# Fitting a minibinder to a LuxR family regulator

How can a small helical protein cover hydrophobic strands while satisfying the histidines, charged side chains and exposed backbone around them? That is the problem posed by this site on a LuxR family transcriptional regulator from Pseudonocardiaceae.

Target sequence: MTATEHYTVVSLGALAAELLEQARTQHARRTARTVVSSTSMRATVIALAEGAQLAEHDAPAAATVHVLTGRVRLHTEDREWMLEGGELVQVPPQRHGLDALTDATVLLTVALR

Starting binder sequence: SRANRRFLRALRAYYERPSRRARRAAWRALRRLSPEARRQFPGVDYDDDEDEDPEAAANKLYIIFIVLQVLYGDDQ

Backbone model:
Amino acid sequence: MTATEHYTVVSLGALAAELLEQARTQHARRTARTVVSSTSMRATVIALAEGAQLAEHDAPAAATVHVLTGRVRLHTEDREWMLEGGELVQVPPQRHGLDALTDATVLLTVALR
Amino acid sequence: SRANRRFLRALRAYYERPSRRARRAAWRALRRLSPEARRQFPGVDYDDDEDEDPEAAANKLYIIFIVLQVLYGDDQ
């Protein structure tokens, strides 16, 4: 059972806009907010102002990236995926990074079990 | 922020060379995160279940790693 949370509908569009505004005013030019947190899964909205990056890092066992708005480049050492709003891809099993080609928001979903 | 960087380093080390020692170090660093950072992860179990298989343990840490990298990774 999830700890003490009330199940609530999340407006991803409204949240994405809010987080982009925050990202533009922060030194890192990116921010995030977890919207689902349970023992079995987690979902987090990440906002990246244009040009912001998540540097390459180790791969998860089970995750997807779903672009809510804007365009991003998901990349590994030898491949890249150009993704736009409405598109989803499973995070590759190699080290990967993410570049915001425009102001962008994504939903990262991770299976914990 | 120094604690956040230590966690990111410990988790990277664990992913690169999985071991019980590296796993304990990653969880120790997780427990030392700043109160601000910890508020980003409501409902997180900060105590490692060492009997849990390594893949499940890694998944639990991955999302924390990503969120911390998003929020604090520029300070490297």
């Amino acid at each position: 059972m999830t700890a003490t949370e009330h199940y609530t509908v999340v407006s991803l569009g409204a949240l994405a806009a809010e987080l982009l505004e925050q990202a533009r005013t922060q030194h890192a030019r990116r921010t995030a907010r977890t919207v689902v947190s349970s023992t079995s899964m987690r979902a987090t909205v990440i906002a990246l102002a244009e040009g912001a990056q998540l540097a390459e890092h180790d791969a998860p066992a089970a995750a997807t990236v779903h672009v809510l708005t804007g365009r991003v480049r998901l990349h590994t050492e030898d491949r890249e995926w150009m993704l736009e709003g409405g598109e989803l891809v499973q995070v590759p099993p190699q080290r990967h990074g993410l570049d915001a080609l425009t102001d962008a928001t994504v939903l990262l979903t991770v299976a914990l079990r | 922020s120094r604690a956040n960087r230590r966690f990111l380093r410990a988790l990277r080390a664990y992913y690169e060379r999985p071991s019980r020692r590296a796993r304990r170090a990653a969880w120790r660093a997780l427990r030392r995160l700043s109160p601000e950072a910890r508020r980003q992860f409501p409902g997180v179990d900060y105590d490692d279940d060492e009997d849990e298989d390594p893949e499940a343990a890694a998944n639990k840490l991955y999302i924390i790693f990503i969120v911390l990298q998003v929020l604090y990774g520029d300070d490297q």

All structures and binding outcomes here are computed predictions, with no measurements behind them.

At the start, binder helix 4 lays Y62, I63, I66 and V70 across the target's strands and adjoining loops. Binder Y15, in helix 1, and P42, in a loop, add further contacts. Each mutant is compared with the working design, the best so far, and its swaps carry forward only if it ranks better.

## Helix 4 and its flanks

Q: What do E16R in helix 1 and I63A in helix 4 do?

A: The mutant ranks better and becomes the working design. Alanine still touches target R42 and V110 but gives up L108, while position 16 loses its faint contact with target D58. The smaller side chain may seat the helix more comfortably, though neither swap is tested alone.

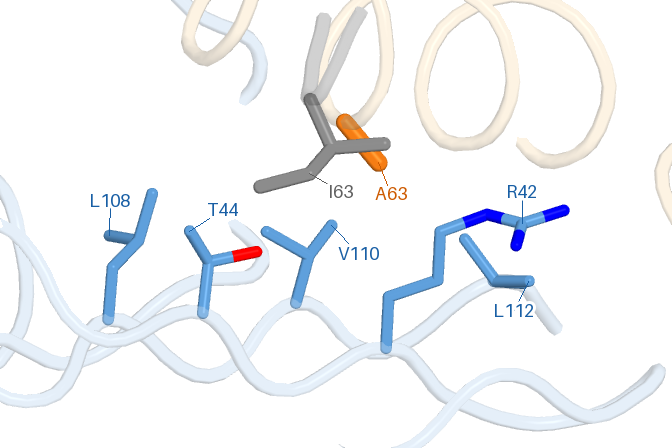
I63A near target R42, L108 and V110, with the old side chain gray, the new one orange and target residues blue. The close-ups each come from a single predicted structure, whose polar contacts are dashed; a bond that most other predictions lack is treated as absent in the text.

Q: How do Q40F in helix 3 and V67Y in helix 4 fare?

A: Predicted affinity decreases sharply. No reliable bound arrangement emerges, so there are no new contacts to interpret. Beforehand, Q40 has no lasting partner and V67 only grazes target T34 and T44, where tyrosine may be too bulky.

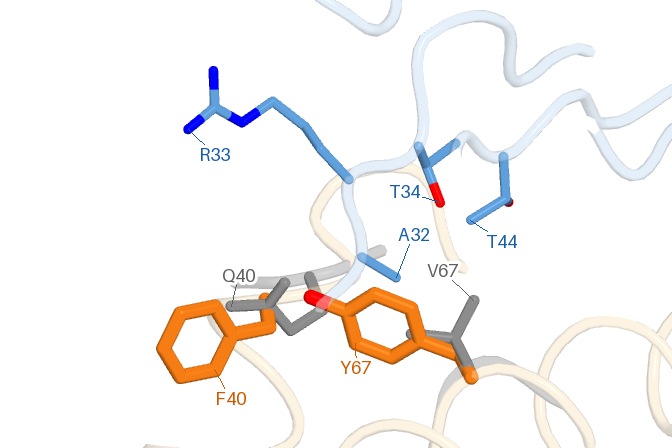
V67Y and Q40F, with target A32, R33, T34 and T44.

Q: What about Y62F with A63I, both in helix 4?

A: This pair ranks far worse and cannot be placed confidently on the target. Phenylalanine lacks the hydroxyl that lets Y62 hydrogen-bond to target H96. Since the starting interface accommodates I63, suspicion falls on that lost polar group, although the added bulk may contribute.

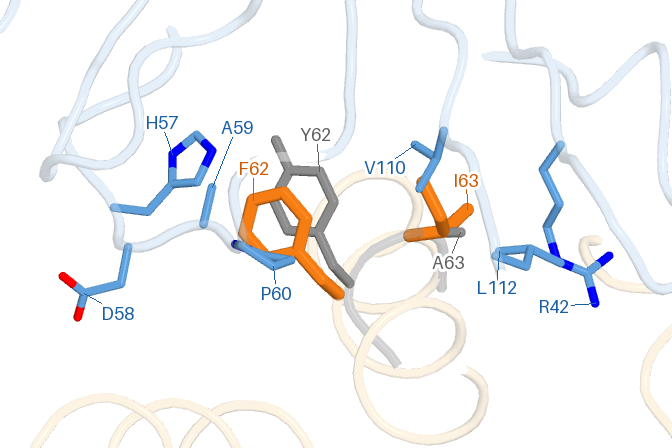
Y62F and A63I laid onto the earlier design's pose, near target R42, P60 and V110.

Q: What follows from V44W in the binder's loop and A56V in helix 4?

A: Predicted affinity is essentially unchanged, and neither swap is kept. Tryptophan rests against target R42, which valine only brushed, and position 56 meets target R113 as before. Binder N59 adds a hydrogen bond to the backbone of target L112, yet the extra contacts bring no evident benefit.

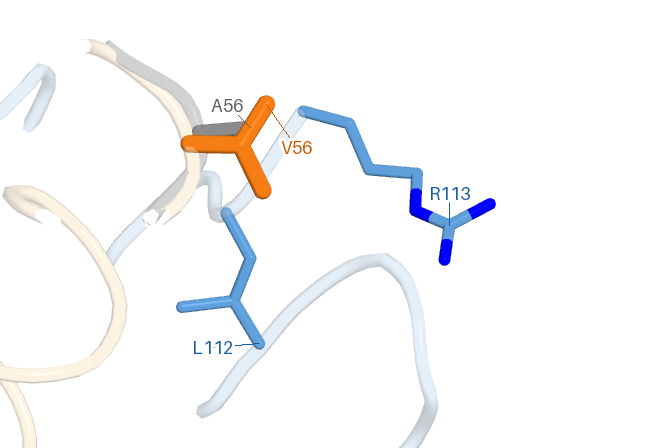
A56V beside target L112 and R113.

Q: What happens with F41L in that loop and Y62W?

A: The mutant is predicted to bind much more tightly, so both swaps carry forward. Tryptophan trades the hydrogen bond to target H96 for one to the backbone of D58, and lies against target P60, A63, L108 and V110. L41 merely grazes target R42, but neighbouring binder P42 gains contact with target T34 and a backbone hydrogen bond to R42. Either the larger ring or a resettled loop could be responsible.

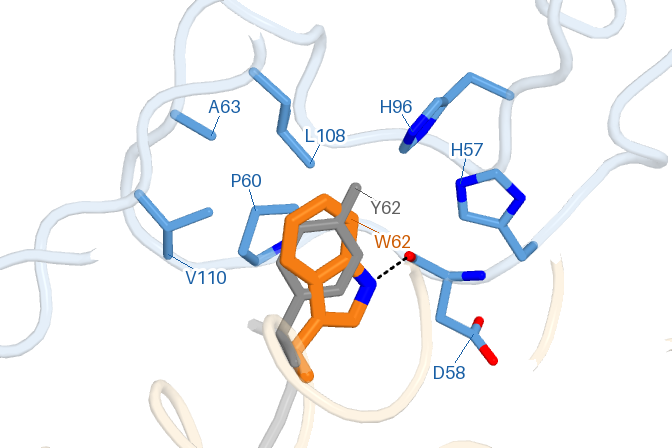
Y62W among target D58, P60, H96, L108 and V110.

## Helix 1, the binder's loop and the aromatic site

Q: How does Y15M in helix 1 combine with G43L in the loop?

A: The combination ranks worse. Methionine keeps only a light touch on target D58. Leucine reaches target A3, T34, V35 and S37 and makes backbone hydrogen bonds to S37 and R42, but binder P42 loses its own bonds to those two. The loop seems to exchange one grip for another.

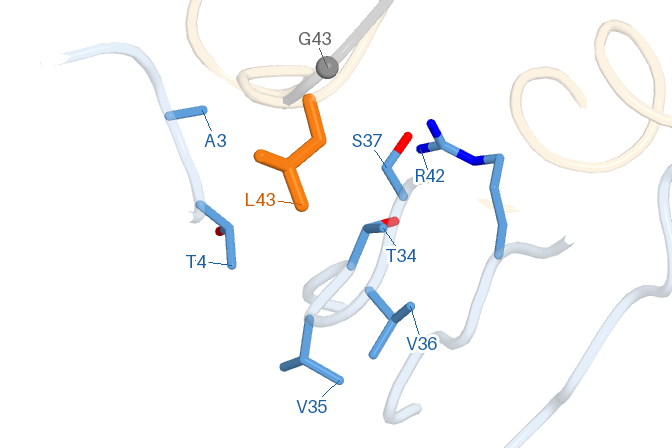
G43L with target A3, T34, V35, S37 and R42.

Q: And Y15L together with W62Y?

A: Predicted affinity increases, making this the working design. Tyrosine regains its hydrogen bond to target H96 while keeping the packing partners of tryptophan. L15 hardly reaches target D58, but binder R16 now leans on it, and binder R12 bonds to the backbone of target E56. Helix 1 may sit better, though the credit cannot be divided.

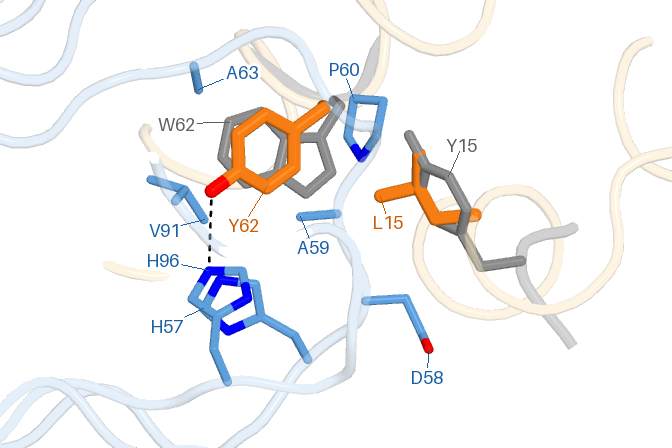
W62Y and Y15L, with target D58, P60 and H96.

## Along helix 4 to the tail

Q: What is the effect of F65G and V67F in helix 4?

A: They are expected to reduce affinity greatly. Glycine nearly abandons target H57 and probably makes the helix less stable. F67 reaches beyond target T44 to A32 and R33, but binder R12 and R16 lose their contacts, suggesting that the binder shifts.

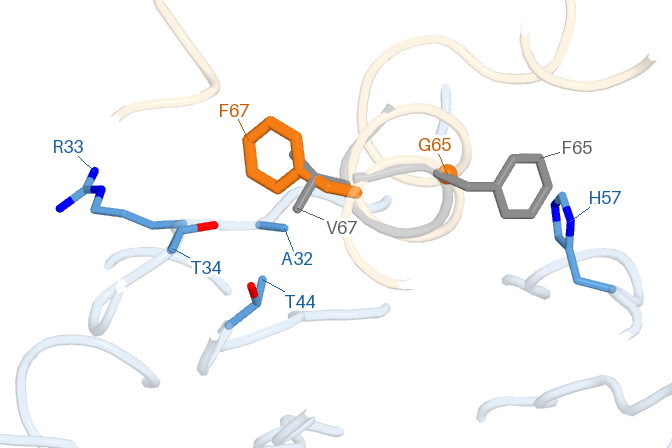
V67F and F65G, with target A32, R33, T44 and H57.

Q: Where does F65Y lead when paired with D75I in the tail?

A: The mutant is predicted to bind more weakly. Tyrosine preserves the contact with target H57. Isoleucine moves to target H27 and A28, giving up aspartate's salt bridge with target R30 and hydrogen bond to the A55 backbone. Those polar losses are the likelier cause.

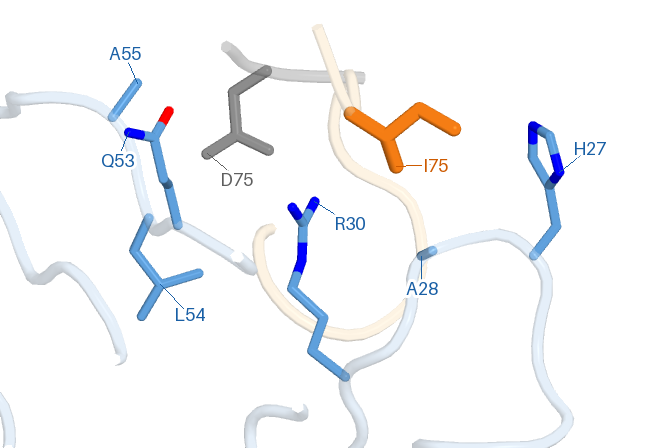
D75I with target H27, A28, R30 and A55.

Q: What do N59L and L71H, toward opposite ends of helix 4, bring?

A: Predicted affinity decreases. Leucine still lies against target P60 and L112, but its side chain cannot replace asparagine's hydrogen bonds to the backbone of target A111 and L112. Histidine retains target T31 and adds a bond to the A32 backbone, apparently without compensating.

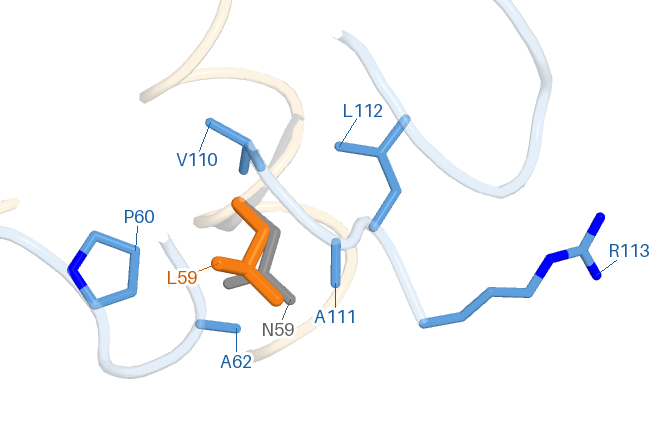
N59L beside target P60, A111 and L112.

## The loop and helix against the target's strands

Q: How does the binder's loop take G43N and V44Q?

A: The result ranks worse. Q44 gains a hydrogen bond to target S37, but N43 finds no steady partner and binder P42 loses its backbone bonds to target S37 and R42. Glycine may permit the loop shape that those bonds need.

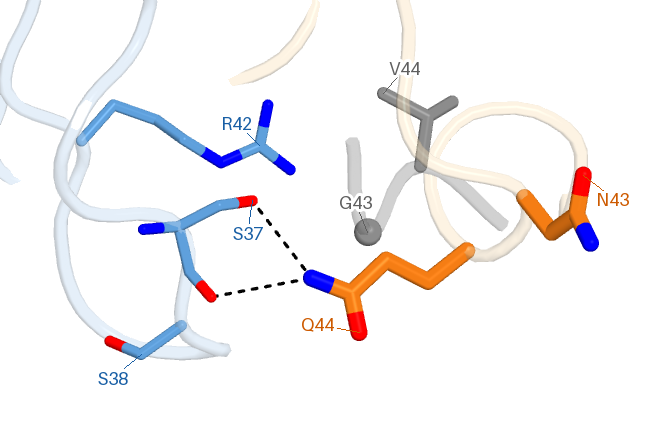
V44Q and G43N near target S37, S38 and R42.

Q: What if N59F accompanies Y62W?

A: Together they are expected to reduce affinity. Both rings make broad contact, but position 59 loses its bonds to the target backbone, and position 62 loses its bond to target H96. This time tryptophan forms no substitute bond to target D58, so its fit probably depends on its neighbours.

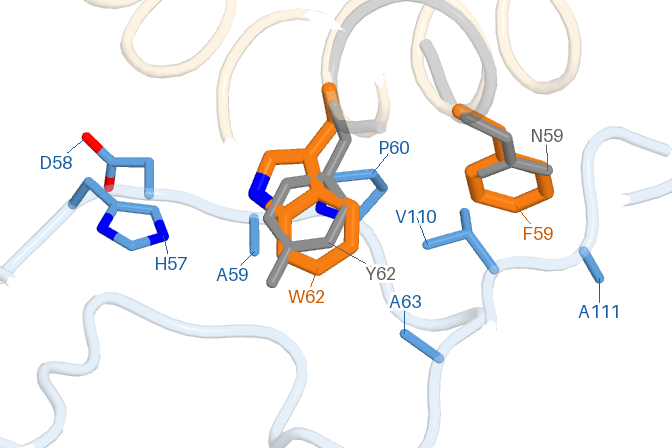
Y62W and N59F, with target D58, P60, V110 and A111.

Q: How do Q69Y and V70L, late in helix 4, compare?

A: This mutant ranks worse. Both positions keep their backbone bonds to target R30, and tyrosine adds contact with target L54. However, leucine loses target T31, and binder D75 lets go of target A55. The larger side chains may displace the tail.

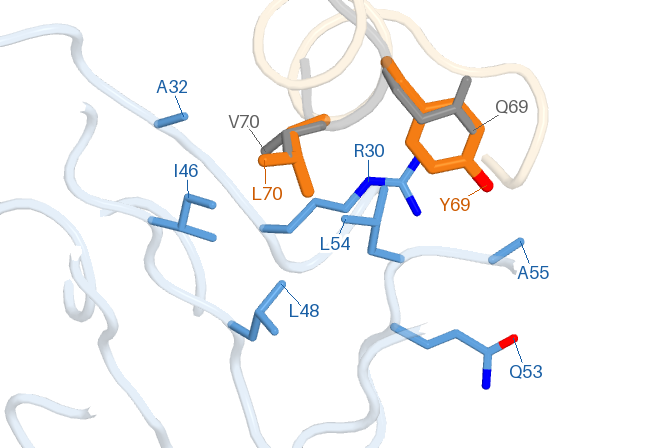
V70L and Q69Y near target R30, I46, L54 and A55.

Q: What comes of A63D in helix 4 with G73D in the tail?

A: Predicted affinity decreases steeply, and the modelled complex is too uncertain to read. Aspartate at 63 would press a charge against hydrophobic target V110, a cost that nearby R42 may not repay. Replacing G73 could also disturb its backbone bond to target R30.

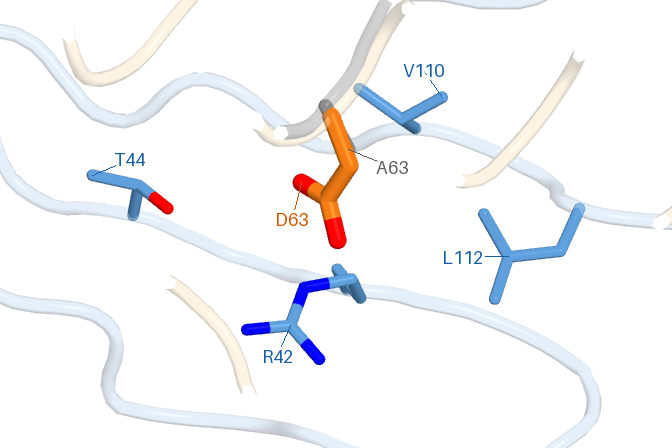
A63D laid onto the earlier design's pose, near target R42, T44 and V110.

Q: How do I66K and Q69V in helix 4 perform?

A: The mutant is predicted to bind far more weakly. Lysine hydrogen-bonds to target H57 and H96, but sits beside hydrophobic L108, where burying a charge is probably costly. Valine preserves the backbone bond to target R30, while binder R12 and R16 lose their contacts.

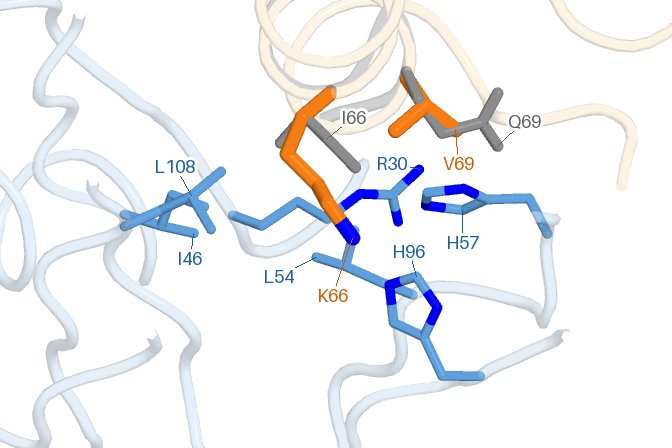
I66K and Q69V, with target R30, H57, H96 and L108.

Q: What about G43Q in the loop with I66V?

A: The pair ranks far worse. Valine, one carbon shorter, keeps target L108 but loses H57. Glutamine makes no lasting contact, and binder P42 again loses both backbone bonds, as in every mutant replacing G43. Either change could account for the drop.

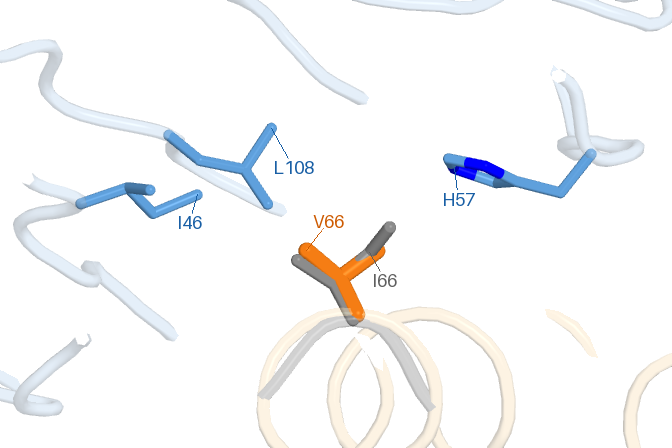
I66V beside target I46, H57 and L108.

## The whole interface

The best design overall carries Y15L, E16R, F41L and I63A. It ranks far better than the start, and its interface is predicted with confidence.

Final sequence: SRANRRFLRALRAYLRRPSRRARRAAWRALRRLSPEARRQLPGVDYDDDEDEDPEAAANKLYAIFIVLQVLYGDDQ

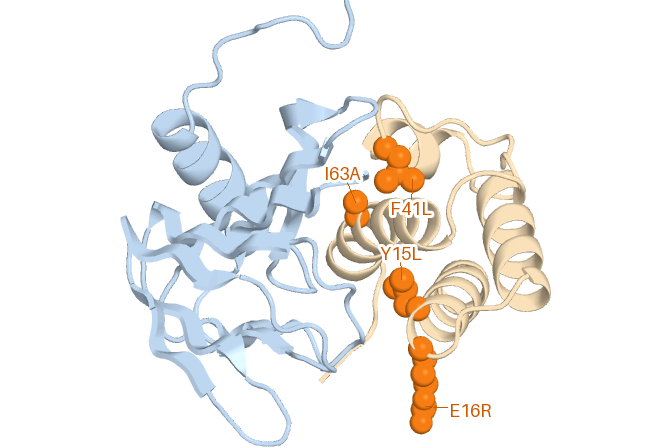
The final complex, with the target pale blue, the binder pale orange and side chains that differ from the start as orange spheres.

The predictions favor a closely fitted hydrophobic face on binder helix 4: small alanine at 63, isoleucine at 66, valines at 67 and 70, and phenylalanine at 65 against target H57. Position 62 does best with a ring that also hydrogen-bonds, either tyrosine or, in one setting, tryptophan.

Around that face, they favor binder N59 bonding to the target backbone, D75 pairing with target R30, and G43 beside the backbone bonds of P42. Binder R12 and R16 add contacts at the rim.

Because the swaps come in pairs, these preferences are inferences. They argue against charges at 63 or 66, aromatic bulk at 67, and trading the polar anchors for extra hydrophobic contact.